# Designing a nanobody against the thioesterase PaaI

The target is acyl-coenzyme A thioesterase PaaI from Sphingorhabdus sp. SMR4y.

Target sequence: MTDTIPDNLAKLIEADQAPLERLGITFVRAEPGIVILAMTVEDSMTNSHGNCHGGFLFALADTAFAYVLADESRPPATLQASISFTSAARLGETVKAMASISRSGRRAGFAEVRLNGADDRLIAHFQGAGIR

Starting nanobody, numbered sequentially along the chain: QVQLQESGGGLVQAGGSLRLSCTVSGRDEFINALGWFRQAAGKGREFVAAMNLVINKAYHTDSVKGRFTISKDSAKNTMYLQMNSLKPEDTAVYYCAHSNRPGGVSDESRYINWGQGTQVTVSS

Co-folded model of the target and the binder:
Amino acid sequence: MTDTIPDNLAKLIEADQAPLERLGITFVRAEPGIVILAMTVEDSMTNSHGNCHGGFLFALADTAFAYVLADESRPPATLQASISFTSAARLGETVKAMASISRSGRRAGFAEVRLNGADDRLIAHFQGAGIR
Amino acid sequence: QVQLQESGGGLVQAGGSLRLSCTVSGRDEFINALGWFRQAAGKGREFVAAMNLVINKAYHTDSVKGRFTISKDSAKNTMYLQMNSLKPEDTAVYYCAHSNRPGGVSDESRYINWGQGTQVTVSS
Repeated sequence: MTDTIPDNLAKLIEADQAPLERLGITFVRAEPGIVILAMTVEDSMTNSHGNCHGGFLFALADTAFAYVLADESRPPATLQASISFTSAARLGETVKAMASISRSGRRAGFAEVRLNGADDRLIAHFQGAGIR
Repeated sequence: QVQLQESGGGLVQAGGSLRLSCTVSGRDEFINALGWFRQAAGKGREFVAAMNLVINKAYHTDSVKGRFTISKDSAKNTMYLQMNSLKPEDTAVYYCAHSNRPGGVSDESRYINWGQGTQVTVSS
């Protein structure tokens, strides 16, 4: 089987089950310093053009952000985050969010999340700061 | 691609025990859930037991609770179904299956890769 998710992260994920289920978020990788989540764009997430609303992409990225900063400590509360959208994510497309730590200190954590669609097309780039 | 192979099926008398194995191979992203389903002749496929591998929790349908125990050995890439106190109504083809979603483990439609099945026959 794949790598074991650390106990403190598993407890956080267990507490998050309702939002994870609502968004259909799945786990691709969960290792120290790297979290990769996936979400498939469903009808309920799309605008009139069949494109995923940016709010759902933000929620996916923010989830990966929280988990990558939680591997050895409590997850930070999101203080500030921004997202830049570079391509549309379409109905039925699976978006992968790869979070990596930029800087993790005792009071603040910083991480980036890249969101990629089919053929590794860049959908969005997220950066955030969290306060512990 | 994730591939699943069941083993351990066979013929057993009522009251007996069997241990089914499901060996997982192929390219691995993290496997979010693994489940056991069964199909008796002339019936639909029904949920038996599953593990949410993200939070490491097991689930069993009511009719097998206390008799069947799902478990895993991560080092061997294998999921097990220990079946005790077997009854003739447990006679079925048993399938293991993989889901990339951690929740809704009893929902057959969540499972995307299936093994070929192993026959379990319980004689009275």

Every structure and outcome here is computed, not measured.

## CDR1 and CDR3 at target F27 and E21

Step 1. Is complex formation favoured or disfavoured by the binder swap N32V?

Prediction: Strongly disfavoured, so the starting design remains the parent sequence. In CDR1, N32 rests against target F27 and hydrogen bonds to its backbone. Valine's side chain cannot make that bond, which may explain why the variant has no reliable placement.

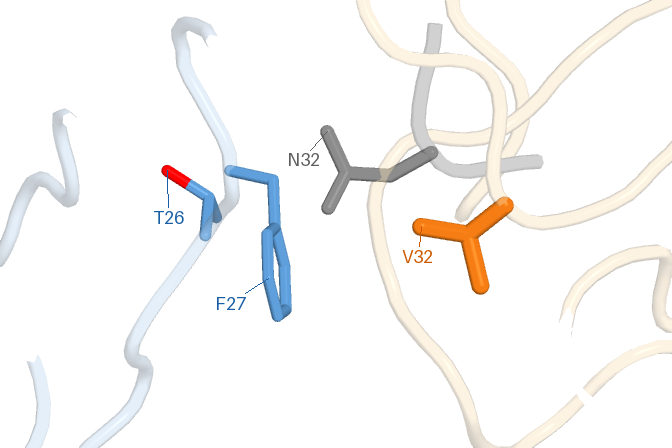
N32V beside target T26 and F27, with the old side chain gray, the new one orange and target residues blue. Each close-up shows one of several predicted models, with close polar atoms joined by dashes; only those that persist from model to model count as bonds in the text.

Step 2. True or false: R101D strengthens binding.

Prediction: False; binding gets far weaker. R101 in CDR3 forms a salt bridge with target E21 and hydrogen bonds to its backbone. Aspartate is shorter and probably repelled by that glutamate, and no convincing complex emerges.

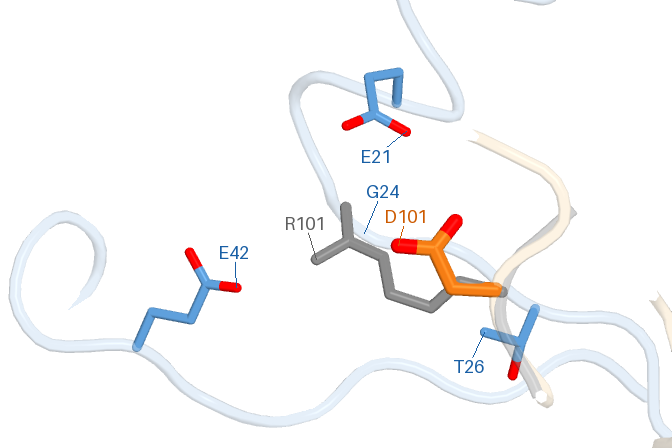
R101D, laid onto the earlier pose, near target E21, G24, T26 and E42.

Step 3. Any binding benefit from N32H?

Prediction: None; it is a major liability. The binder's position becomes uncertain. Histidine can form hydrogen bonds, so polarity alone seems insufficient: reaching the backbone of target F27 may require asparagine's size and geometry.

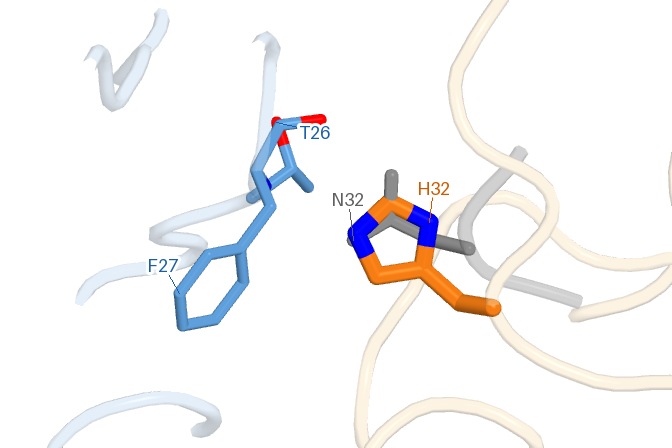
N32H beside target T26 and F27.

## Around the target's N-terminus and strand

Step 4. Does L53I improve complementarity at the interface?

Prediction: No, binding is about unchanged, and the swap is not kept. L53 in CDR2 leans on target M1, whereas isoleucine finds no lasting partner. New contacts may compensate, including a salt bridge from binder R27 to target D3 and a hydrogen bond from binder N52 to target Q17.

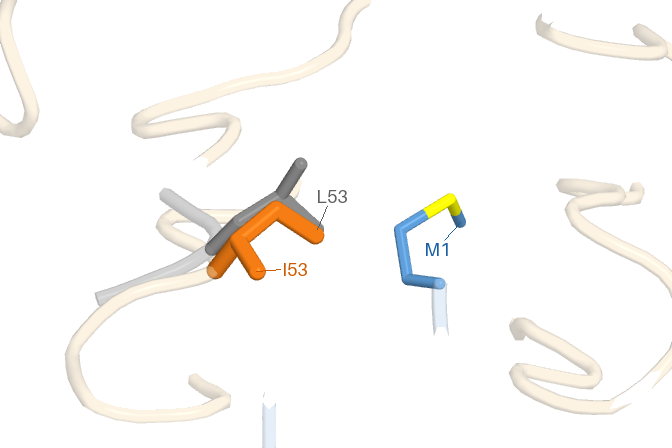
L53I beside target M1.

Step 5. Does the variant with F30E and N100H hold on more tightly?

Prediction: Seemingly not; its grip stays similar, and the parent sequence stands. F30 in CDR1 lies against target T2, I5, F27 and V28, sharing a backbone hydrogen bond with the last. Glutamate trades these for a hydrogen bond to target T26, which CDR3 position 100 only grazes before and after. Added packing, of binder K57 on target E14 and binder P102 on target F27, may offset the missing ring.

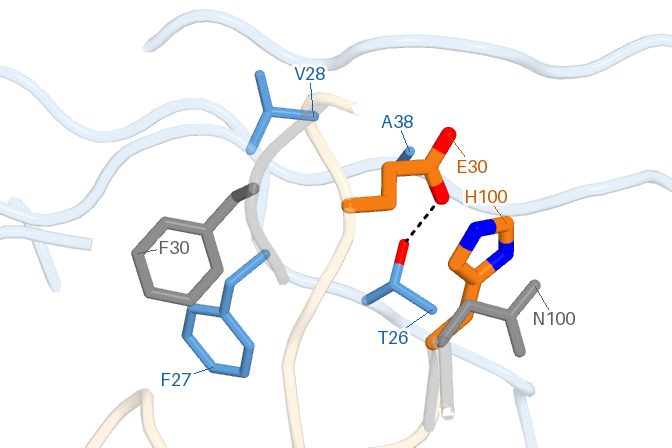
F30E and N100H, with the old binder laid onto the new pose, near target T26, F27, V28 and A38.

Step 6. Verdict on E29I with N32Q?

Prediction: Highly detrimental. In the parent sequence, E29 in CDR1 touches target V28 and pairs with the charge of target K96, while N32 engages target F27. The variant cannot be placed reliably. Isoleucine removes the charge and glutamine may overreach the backbone bond, but their effects cannot be separated.

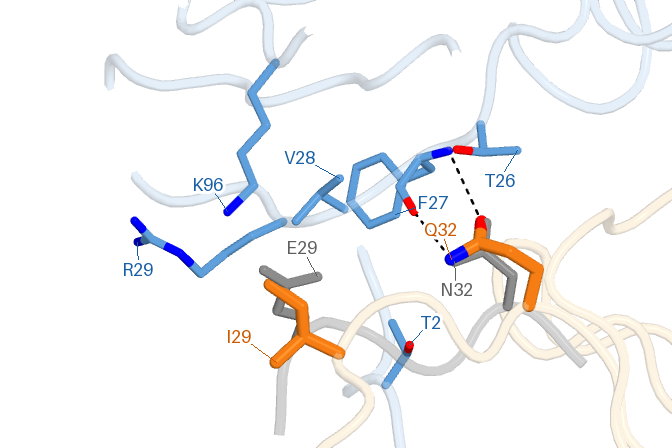
E29I and N32Q near target T2, F27, V28 and K96.

Step 7. Is complex formation favoured or disfavoured by L34I?

Prediction: Neither; formation is essentially unaffected, and leucine stays. Neither isomer at this CDR1 position keeps a contact with the target. Binder M79 picks up packing against target M1, without evident benefit.

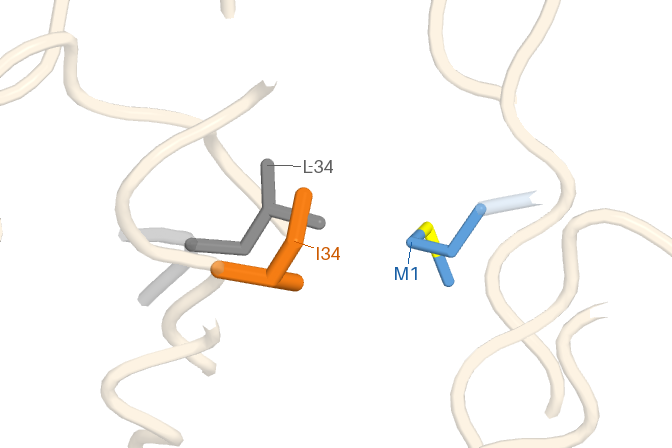
L34I shown with target M1.

## CDR2 and the target helix

Step 8. True or false: N52T strengthens binding.

Prediction: False; binding gets weaker. N52 in CDR2 only brushes target Q17, and threonine makes no stable contact. Farther away, binder E29 loses its packing on target V28 and its salt bridge with target K96. The branched threonine may therefore act indirectly, by changing how the loops sit.

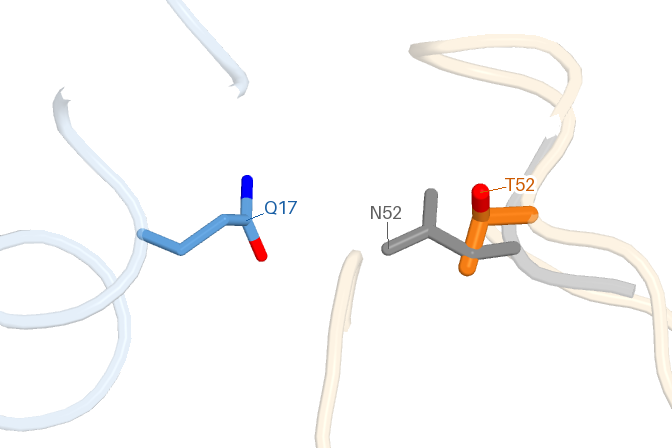
N52T beside target Q17.

Step 9. Any binding benefit from I55R with G103Y?

Prediction: None; the pair is a serious liability. I55 in CDR2 sits against target I13 and E14; arginine keeps only the latter, adding a salt bridge to it. In CDR3, where G103 scarcely reaches target E21, tyrosine covers target Q17 and E21 and hydrogen bonds to the backbone of target I25.

However, the binder shifts: its F30 leaves target V28, and its N32 and V54 stop packing against target F27. The added bulk plausibly buys local contacts at the expense of overall fit, though neither swap can be blamed alone.

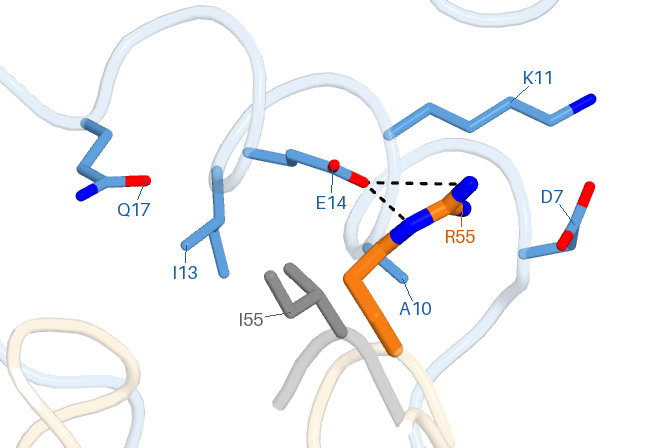
I55R near target A10, I13, E14 and Q17.

Step 10. Does I55N improve complementarity at the interface?

Prediction: No, binding worsens sharply. No dependable binding arrangement is found. Isoleucine offers a nonpolar surface to target I13 and the carbon stem of target E14, and polar asparagine is probably a poor substitute.

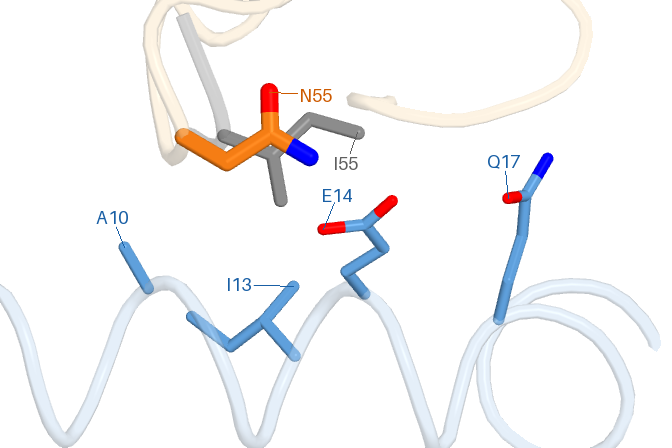
I55N near target A10, I13, E14 and Q17.

## CDR3 at target Q17, L20 and E21

Step 11. Does the G103A variant hold on more tightly?

Prediction: Seemingly yes, and it becomes the parent sequence. Where glycine hardly meets target E21, alanine nestles against target Q17, L20 and E21. Its methyl group appears to fill a small gap and may also steady the loop. Backbone hydrogen bonds appear between binder I31 and target T2 and between binder P102 and target Q17, while the binder's framework residue K72 meets target M1.

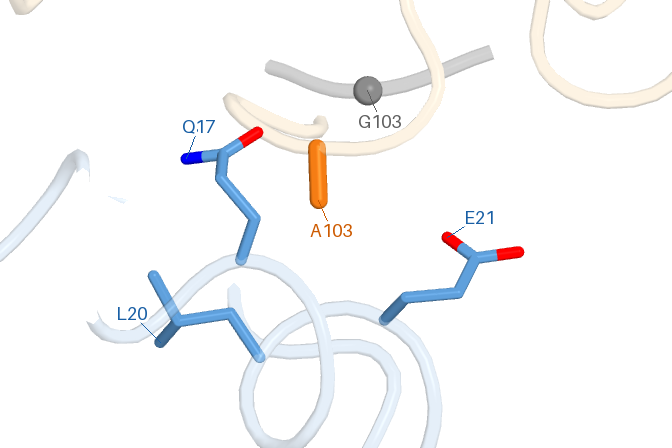
G103A beside target Q17, L20 and E21.

Step 12. Verdict on A58P with D107N?

Prediction: Beneficial, and both join G103A in the parent sequence. D107 in CDR3 puts a negative charge near target E21, whereas neutral asparagine just skims it. Position 58 in CDR2 has no persistent target contact either way. Relief of repulsion is a reasonable explanation, but proline could also help by stiffening its loop. The gain comes even though binder R101 loses its salt bridge with target E21.

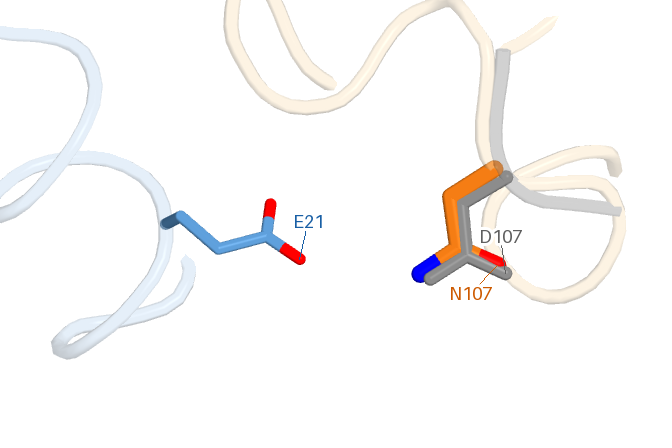
D107N beside target E21.

Step 13. Is complex formation favoured or disfavoured by A103G?

Prediction: Strongly disfavoured, so alanine stays. Glycine makes a backbone hydrogen bond to target Q17 but gives up the packing on target Q17, L20 and E21, and binder P102 loses its own bond to target Q17. Binder R101 regains its salt bridge and hydrogen bond with target E21, yet these apparently cannot replace the methyl group.

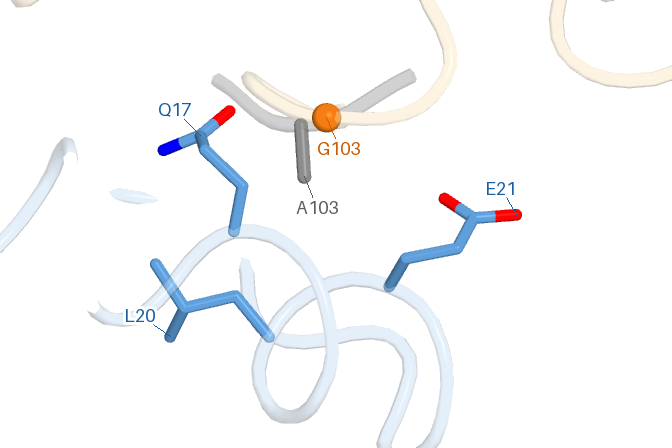
A103G beside target Q17, L20 and E21.

Step 14. True or false: P102V strengthens binding.

Prediction: True, binding improves, and V102 enters the parent sequence. Valine retains proline's backbone hydrogen bond to target Q17 and adds nonpolar contact with target L20, I25 and F27. It also bonds backbone to backbone with target I25, plausibly through the amide hydrogen that proline lacks. These gains seem to outweigh binder R110 losing its packing and salt bridge with target E21.

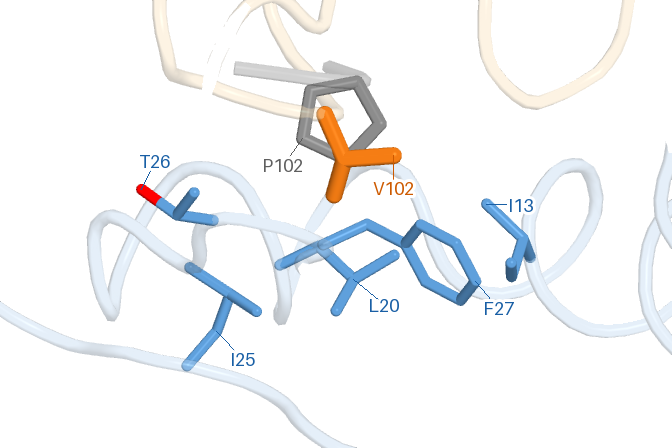
P102V among target I13, L20, I25, T26 and F27.

## CDR2 at target M1 and E14

Step 15. Any binding benefit from L53S?

Prediction: No benefit, no clear harm, and leucine is retained. Serine gives up the contact with target M1. Binder F30 also parts from target K96, and binder I31 loses its bond to target T2. As with L53I, this touch on the target's terminus appears dispensable.

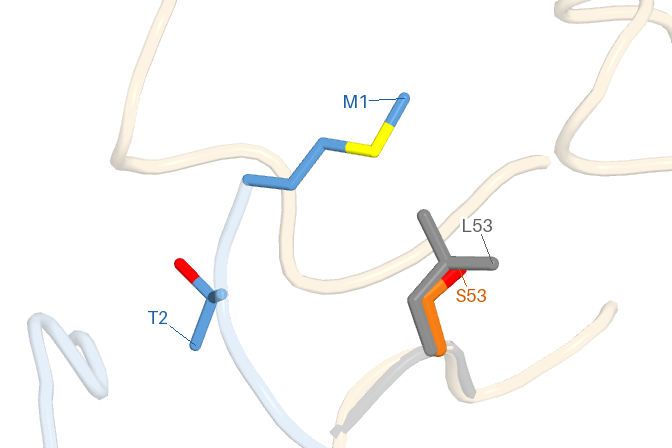
L53S near target M1 and T2.

Step 16. Does K57H improve complementarity at the interface?

Prediction: No, binding is much the same, and lysine stays. Binder K57 lies along target E14 and forms a salt bridge with it. Histidine substitutes a hydrogen bond, suggesting that a polar partner is enough here.

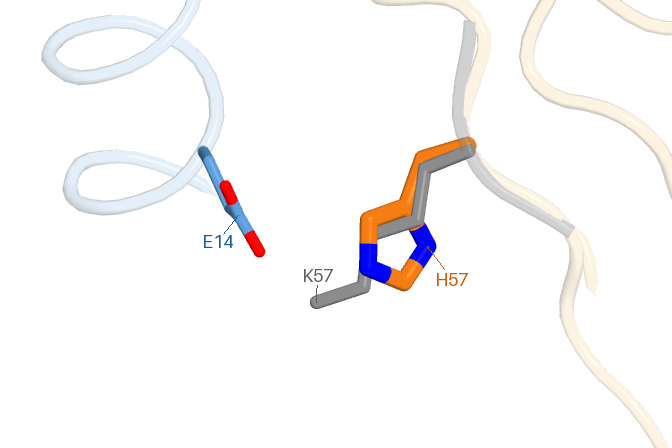
K57H beside target E14.

## The whole interface

The best design comes from step 14 and carries A58P, P102V, G103A and D107N. It is predicted to bind far better than the start, with a confidently modelled interface.

Final sequence: QVQLQESGGGLVQAGGSLRLSCTVSGRDEFINALGWFRQAAGKGREFVAAMNLVINKPYHTDSVKGRFTISKDSAKNTMYLQMNSLKPEDTAVYYCAHSNRVAGVSNESRYINWGQGTQVTVSS

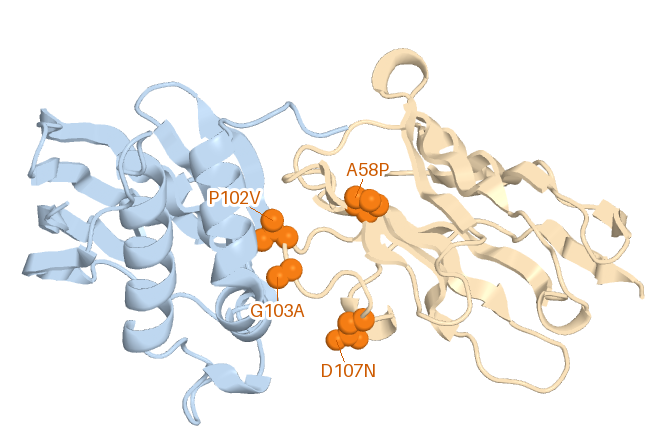
The final complex, with the target pale blue, the binder pale orange and the side chains changed from the start as orange spheres.

So what does this target want from a binder? The predictions favour compact nonpolar side chains in CDR3: valine at 102 against target L20, I25 and F27, with its backbone free to hydrogen bond, and alanine at 103 against target Q17, L20 and E21. They also favour asparagine at binder position 32 for the backbone of target F27, and isoleucine at 55 for target A10, I13 and E14.

Arginine suits binder position 101, where it ends up paired with target E42. Proline at 58 and a neutral asparagine at 107 are supported only as a pair. Binder positions 34, 53 and 57 tolerate the swaps tried, as do 30 and 100 when changed together.

The predictions argue against a negative charge at binder position 101, glycine at 103, asparagine at 55, threonine at 52 and the replacements tried for N32. They also disfavour adding bulk at 55 and 103 together, where new local contacts come with lost packing on the target strand.